Client: The target is a DUF433 domain-containing protein from Rhodobacterales: MTATAHIDDLTVNEAAHLAGVSVRKVEKSCEEGIVHKKKYTGYLVKREVFHVPAETVVYTAALKNCANISPNKTFKKRLWRFLRTSRGLGGSFGVADLGEGLLLNLDAIAGTEWSHARSYLAAKNKYLTSDPEILGGEPIIKGTRITCRSVKGRVDAGDTLNDLVEDYDGEIPKEVFEVALTYANSHPVRGRPGAGKPWR

The starting antibody Fv, numbered sequentially along each chain, is: VH: QVHLEESGGGLVKPGGSLRLSCVASGFTFSEYIMSWIRQAPGKGLEWLSYIQPLGYPISNADSMKGRFTISRDNARSSLYLQVHSLRVEDTAVYYCARLAFKEDTGAQVFDHWGQGTLVTVSS VL: QSALTQPPSASGTPGQRVTISCSGSSSNIGSYPVHWYQQLPGTAPKLLIYSNNKRPSGVPDRFSGSRSGTSASLAISGLRSEDEADYYCAALDFVTWYDVFGTGTKVTVL

This is the structural model for those sequences.
């Protein structure tokens, strides 16, 4: 029964990438006791890793984009509570009332990051999968053997996403390659060759 | 005790307008997302609109855009739905509901509903 | 805008187990937890199950829920006459970012 996380959870790496912050900044938010994390095996990552709610993208992006302000922990907790209780209905968080006359316009300061996070979650669920019988469980585009890592490899080598669309005769929409690239960028390969999953 | 009470329904001719109200008690109204949900006779539930604690942003079902306006008055602990250009198919019981955050799972659910107010659109 | 599909009716005798299915798509049940609402005759809906299988305070443990793939199920064990009601599933849909309700199932106790 349910180890089913809410599907709108992100790995710590995904949240950091989508927010444009370091993984360390997401981890620090958890260490401060503000963002709550859970450890479990997702459908693309074959081991237990920490996940955070998708609102973490907005939280960390907002703090990044307020770089000239050092909010205390009380305001950080109020911000986090607002994000968790508002749901981002209709794709927007609006304005957080952080008390003491402080209003934070989340749409202005992190609306782009939230829009990207929502689109990524939708596309990831729809288009990406892993199967232990296919390439050792490496994340792939559903219905293909195209790995997220290979999409990143093509782009790192100078190809555009339109080049990838053309190479597959338009049968795979650009949106699908975009999500595969975003996934790969948020999960860079750093391990030694060895037991398990040697990827070239 | 959380209580929500709707009012403002009634019989109205096609093309008419009504303002539905919902008075809240037993909780801090200004801290909650509020919603209108309707149910046509013998039919299922249809979500209409959400309104955030500050009165915006507002989210509406696509079928309601341009004819329905949700608003709130936090000083009076009241939620409103202004309905315009009413059609026979708008005949329904209209429910006020509170959207609440569940701490244990992070889900948001309609945890309290009013008893509804009936709108009948008939020639 | 899609609704979640439920059978229109289900029935049982007192003491039996009744299950109610709820079928959606990858954009709703496949992505988000399912909630269940009970509507007794002539009354407003009330929250019965949240987050697939959690019971609010006051809901008896003979009500249970599950989610798998793009489908969900509500089970009523030990059916009682007061369980005669309409039951609705609901979930968030990531295309619209608002809740969709199921078509409803009328449970009749024979």

Consultant: All structures and binding effects here come from computer prediction, not laboratory measurement.

Client: VH Gln52, in CDR-H2, only grazes target Ser86 and Leu89. True or false: relative to the starting design, Gln52Ile would favor binding.

Consultant: False; it is predicted to disfavor binding. No reliable pose emerges, so contacts cannot explain why, though isoleucine does give up glutamine's ability to hydrogen-bond.

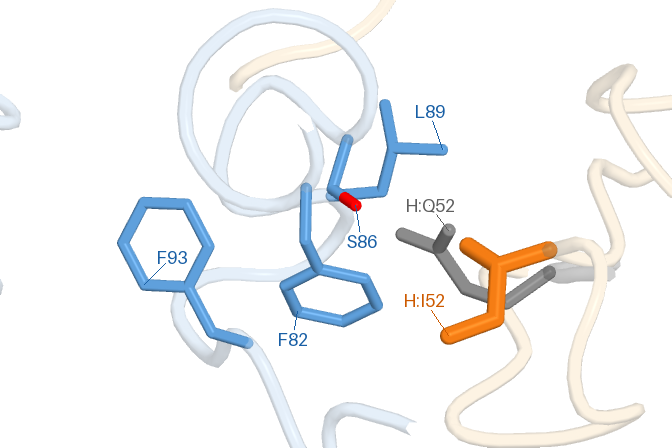
VH Gln52Ile near target Ser86 and Leu89, with the old side chain gray, the new one orange and target residues blue. Throughout, dashed lines are the polar contacts of just the one model drawn; only those that persist from model to model count as bonds in the text.

Client: VL Phe94, in CDR-L3, rests against target Ala122. Is Phe94Asp expected to enhance or reduce affinity?

Consultant: It is expected to reduce it, and the pose is uncertain. A charged carboxylate is probably a poor partner for alanine's nonpolar methyl group.

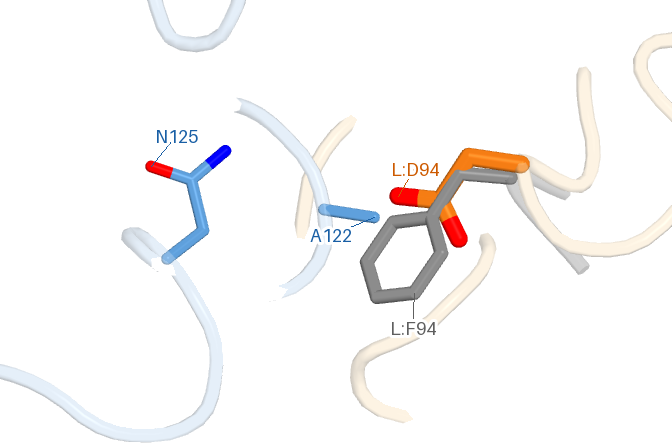
VL Phe94Asp beside target Ala122 and Asn125.

Client: In CDR-H3, VH Leu99 has no steady contact, while VH Phe101 lies against target Arg84 and Thr85. How does a candidate combining VH Leu99Tyr, VH Phe101Gly and VL Phe94Pro compare with the incumbent, still the starting design?

Consultant: Its predicted affinity falls short, with no dependable pose. Removing both phenyl rings may cost contact surface, but no single change can be blamed.

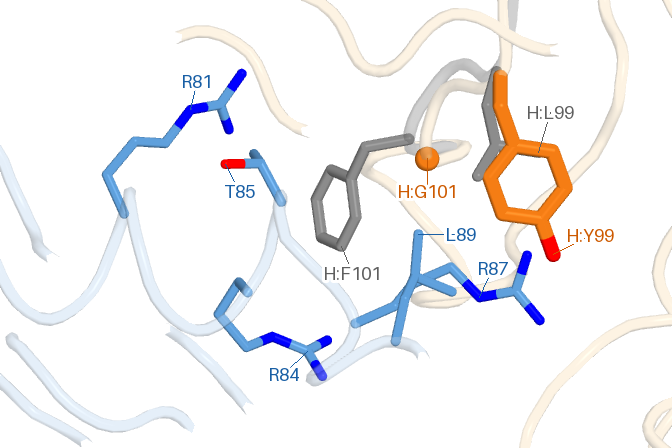
VH Phe101Gly and Leu99Tyr, overlaid on the earlier pose, near target Arg81, Arg84 and Thr85.

Client: VH Gln108, in CDR-H3, hydrogen-bonds to target Thr85's backbone and touches Thr85 and Arg87. Is the Gln108Asp candidate a stronger binder?

Consultant: No, it is modelled as weaker, and its placement is unclear. Nearby arginines might seem to invite an acid, but aspartate cannot donate a side-chain hydrogen bond as an amide can, which may matter here.

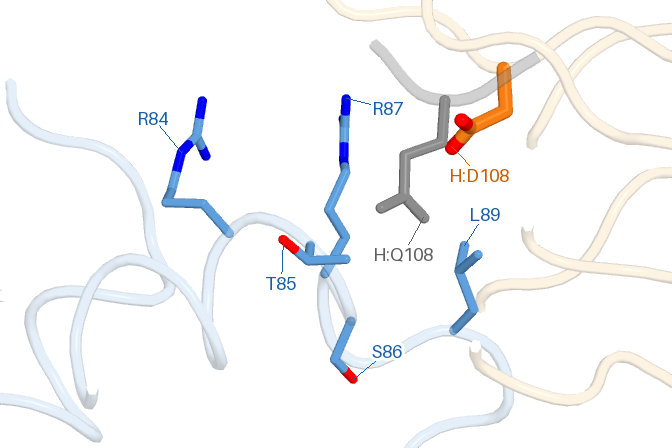
VH Gln108Asp with target Arg84, Thr85 and Arg87.

Client: VL Trp97, in CDR-L3, leans on target Arg118. I claim the Trp97Lys candidate and the incumbent bind about equally. True or false?

Consultant: False; the candidate is predicted to bind worse. Without a trustworthy pose I can only infer that a broad ring suits arginine better than another positive charge does.

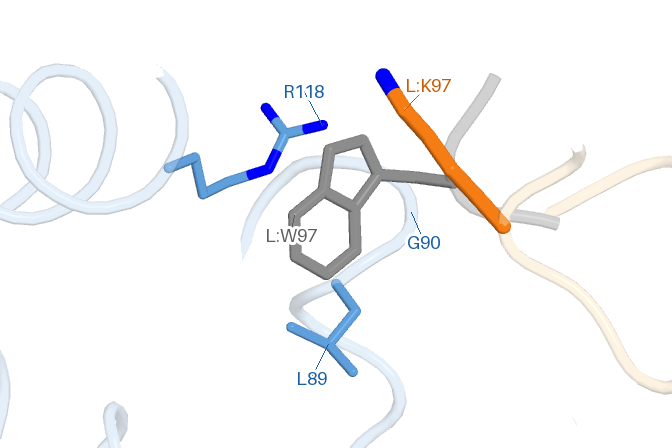
VL Trp97Lys near target Gly90 and Arg118.

Client: VH Ile33, in CDR-H1, touches target Ser86. True or false: VH Ile33Ser, together with VL Phe94Met and Trp97Ile at the Ala122 and Arg118 contacts, would favor binding.

Consultant: False; the combination is computed to disfavor it, again without a settled pose. Each change trims a hydrophobic side chain, but their effects cannot be separated.

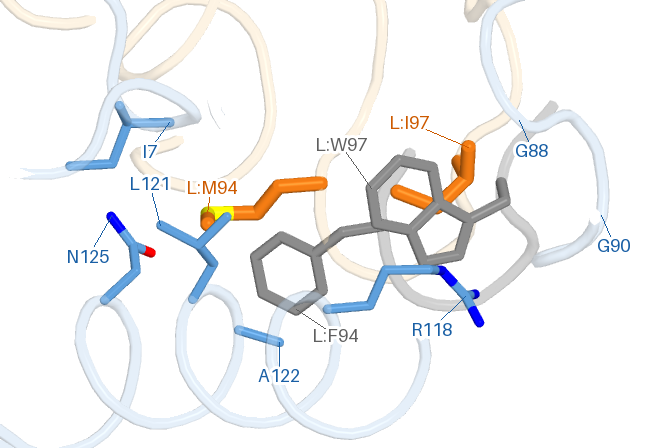
VL Trp97Ile and Phe94Met near target Arg118, Leu121 and Ala122.

Client: VL Ser31, in CDR-L1, sits against target Ile7. Should Ser31Gly enhance or reduce affinity?

Consultant: It is expected to enhance it greatly, and this candidate becomes the incumbent. Gly31 forms a backbone-to-backbone hydrogen bond with Ile7. Alongside it, VL Gly30's backbone bonds to target Tyr43, and VL Tyr32 to target Asp8. Glycine's small size and flexibility probably let the loop settle against the target's N-terminal stretch.

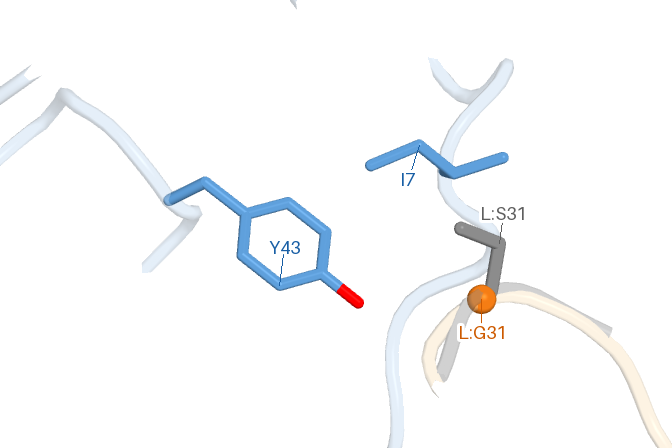
VL Ser31Gly with target Ile7 and Tyr43, the old binder overlaid on the new pose.

Client: VH Phe101 contacts target Arg84 and Thr85, VH Gly106 skims Arg84, and VL Gly30 has that Tyr43 bond. How do VH Phe101Ser, VH Gly106Leu and VL Gly30Tyr together compare with the incumbent?

Consultant: They fall far short in predicted affinity. Ser101 scarcely reaches Thr85, Leu106 meets Arg84, and Tyr30 touches target Ile7 in place of the Tyr43 bond. Hydrogen bonds appear elsewhere, to target Ser86, Gly90 and Asn125, but VH Glu103 loses its salt bridge with target Arg81. That loss and the missing ring may outweigh the gains, though no change is isolated.

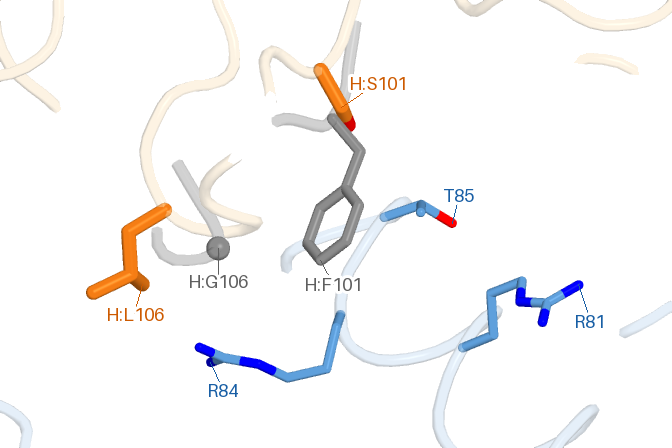
VH Phe101Ser and Gly106Leu beside target Arg81, Arg84 and Thr85.

Client: In the incumbent, VL Phe94 nestles among target Ile7, Asp8, Leu121, Ala122 and Asn125. Is the Phe94Tyr candidate a stronger binder?

Consultant: No, the prediction is weaker. Tyrosine keeps only Ile7 and Ala122, and hydrogen bonds from VH Ser59 to target Leu89's backbone and from VL Gly30 to target Tyr43 disappear. The added hydroxyl may be too bulky or polar for this largely hydrophobic niche.

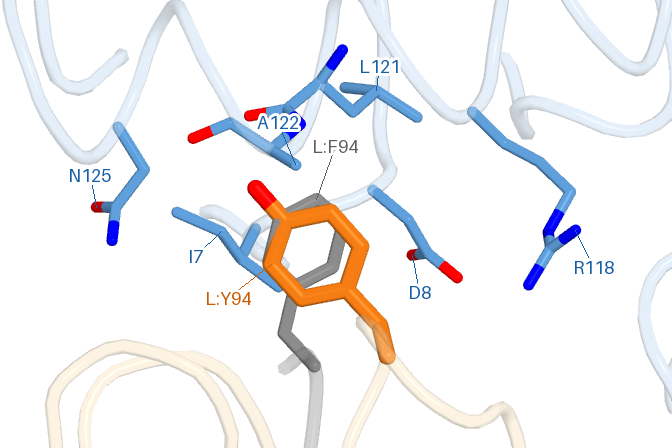
VL Phe94Tyr among target Ile7, Leu121, Ala122 and Asn125.

Client: At that same site, I claim the VL Phe94Leu candidate and the incumbent bind about equally. True or false?

Consultant: False; it binds better in the predictions and becomes the incumbent. Leucine contacts target Ile7, Leu121 and Asn125. The VL Gly30 bond to Tyr43 goes here too, as does VH Gln108's contact with target Arg87, so extra contacts are not the explanation. Given aspartate and tyrosine, I infer that the niche prefers a compact, nonpolar side chain.

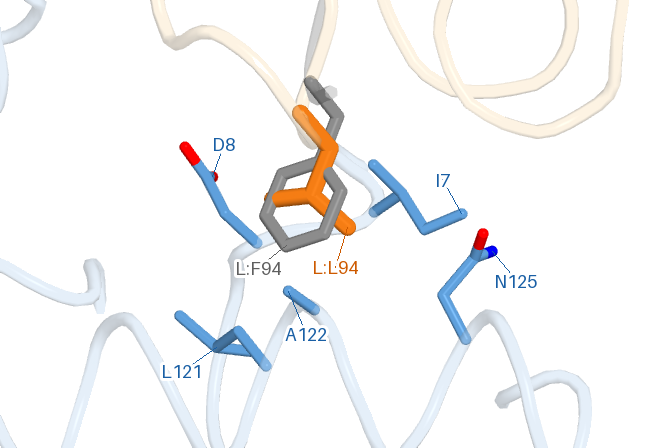
VL Phe94Leu among target Ile7, Leu121 and Asn125.

Client: VH Pro53 and VL Leu92 have no steady contacts, while VH Gln108 bonds to target Thr85's backbone. True or false: combining VH Pro53Gln, VH Gln108Asn and VL Leu92Phe would favor binding.

Consultant: True, as predicted, and all are carried forward in the new incumbent. Phe92 lies against target Arg87 and Leu89. Gln53 just brushes target Phe82 and Thr85, and Asn108 only skims Arg84, Thr85 and Arg87. VH Gln52 gains a hydrogen bond to target Ser86 and VL Ser26 bonds to target Asn125, while VH Phe101 loses touch with target Arg81. The new ring plausibly helps by covering the target's loop, but the credit belongs to the set.

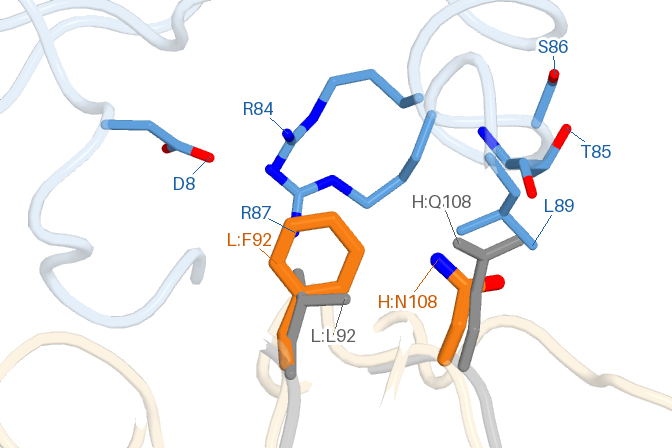
VH Gln108Asn and VL Leu92Phe near target Thr85, Arg87 and Leu89.

Client: VL Tyr32 lies along target His6, Ile7 and Asp8, hydrogen-bonding to Asp8. Is Tyr32Phe expected to enhance or reduce affinity?

Consultant: Neither is expected, so tyrosine stays. The ring keeps the same neighbors without the hydrogen bond, suggesting the hydroxyl is dispensable. Elsewhere, VL Trp97 gains contact with target Leu121, and VL Val95 loses its backbone bond to target Arg118.

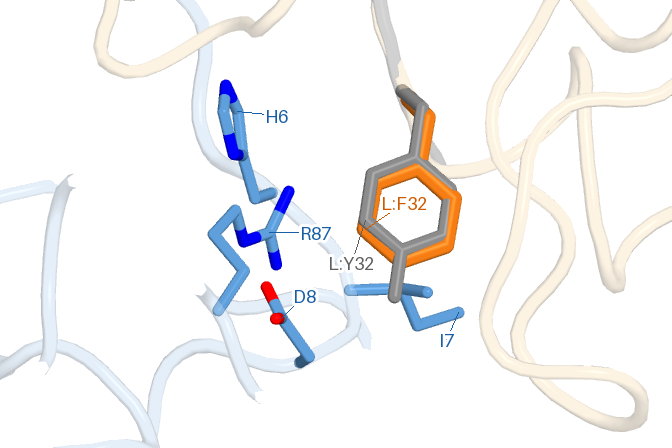
VL Tyr32Phe along target His6, Ile7 and Asp8.

Client: VL Ser26, in CDR-L1, hydrogen-bonds to target Asn125 through both backbone and side chain. How does Ser26Arg compare with the incumbent?

Consultant: It matches the incumbent closely in predicted affinity, and serine stays. Arginine trades those bonds for contact with target Ile7 and Tyr43, while approaching the like charge of target Lys142. Gains and costs may cancel.

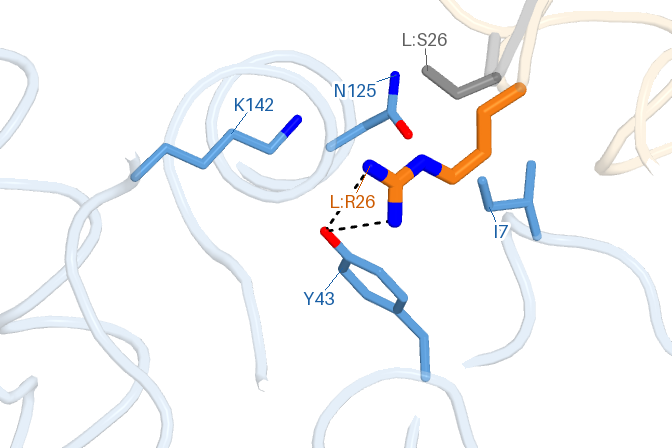
VL Ser26Arg with target Ile7, Tyr43, Asn125 and Lys142.

Client: VH Gln53 lightly touches target Phe82 and Thr85. Is the Gln53Lys candidate a stronger binder?

Consultant: No, it is computed to be equivalent and is not kept. Lysine merely grazes Thr85, so this position probably contributes little directly. VH Asn108 gains a bond to Thr85's backbone, while contacts slip between VH Ile33 and target Ser86, VL Pro33 and target His6, and VL Val95 and target Arg118.

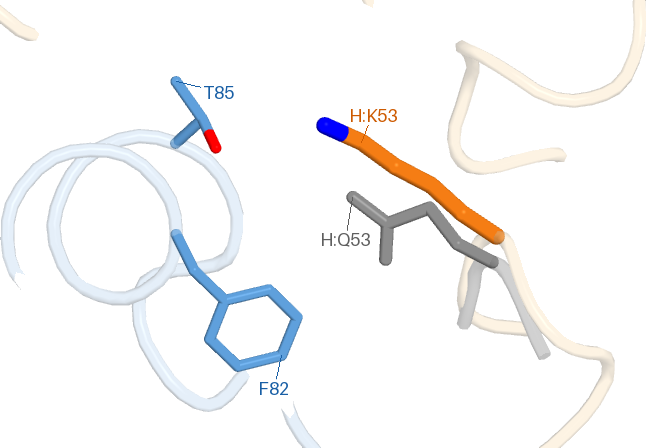
VH Gln53Lys near target Phe82 and Thr85.

Client: VH Phe101 still rests on target Arg84 and Thr85. I claim the Phe101Leu candidate and the incumbent bind about equally. True or false?

Consultant: True, about equally in the predictions, so phenylalanine stays. Leucine keeps only Thr85, but VH Gln52 and Asn108 gain bonds to the backbones of target Ser92 and Arg84, respectively. Hydrophobic bulk may suffice here; glycine and serine appeared only in losing combinations.

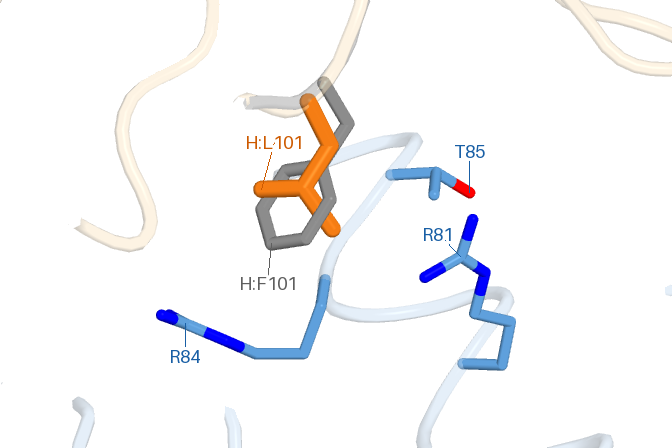
VH Phe101Leu beside target Arg84 and Thr85.

Client: Which design is best overall, and what does this target want?

Consultant: The best carries VH Pro53Gln and Gln108Asn with VL Ser31Gly, Leu92Phe and Phe94Leu. It has a confidently modelled interface and is predicted to bind far better than the start: VH: QVHLEESGGGLVKPGGSLRLSCVASGFTFSEYIMSWIRQAPGKGLEWLSYIQQLGYPISNADSMKGRFTISRDNARSSLYLQVHSLRVEDTAVYYCARLAFKEDTGANVFDHWGQGTLVTVSS VL: QSALTQPPSASGTPGQRVTISCSGSSSNIGGYPVHWYQQLPGTAPKLLIYSNNKRPSGVPDRFSGSRSGTSASLAISGLRSEDEADYYCAAFDLVTWYDVFGTGTKVTVL

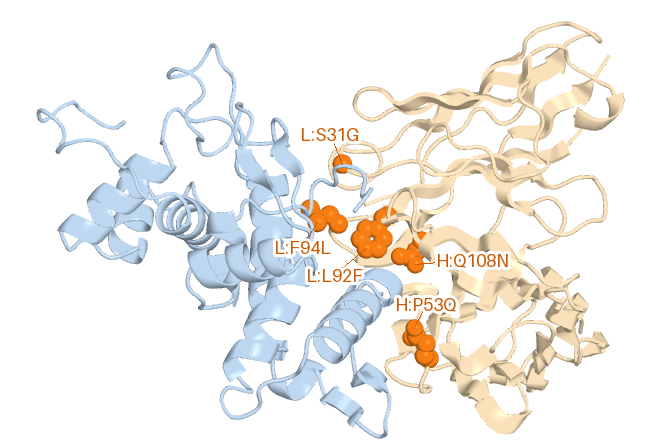
The final complex, with the target pale blue, the binder pale orange and side chains differing from the start as orange spheres.

Consultant: Along target His6 to Asp8, the predictions favor glycine at VL 31 for a close backbone approach, beside an aromatic ring at VL 32. They favor leucine at VL 94, between target Ile7 and Leu121, and tryptophan at VL 97, against target Gly90, Trp114 and Arg118.

Across target Arg81 to Val95, they favor phenylalanine or leucine at VH 101, glutamine at VH 52 beside Ser86, and an amide at VH 108. Phenylalanine at VL 92 covers Arg87 and Leu89, though its support comes from a combination. VH Tyr50, Leu54 and Pro57 add nonpolar contact, and VH Glu103 pairs with Arg81, but none of these is varied. VL 26 and VH 53 tolerate the alternatives tried.

The predictions disfavor aspartate or tyrosine at VL 94, lysine at VL 97, aspartate at VH 108, isoleucine at VH 52, and stripping several hydrophobic contacts at once.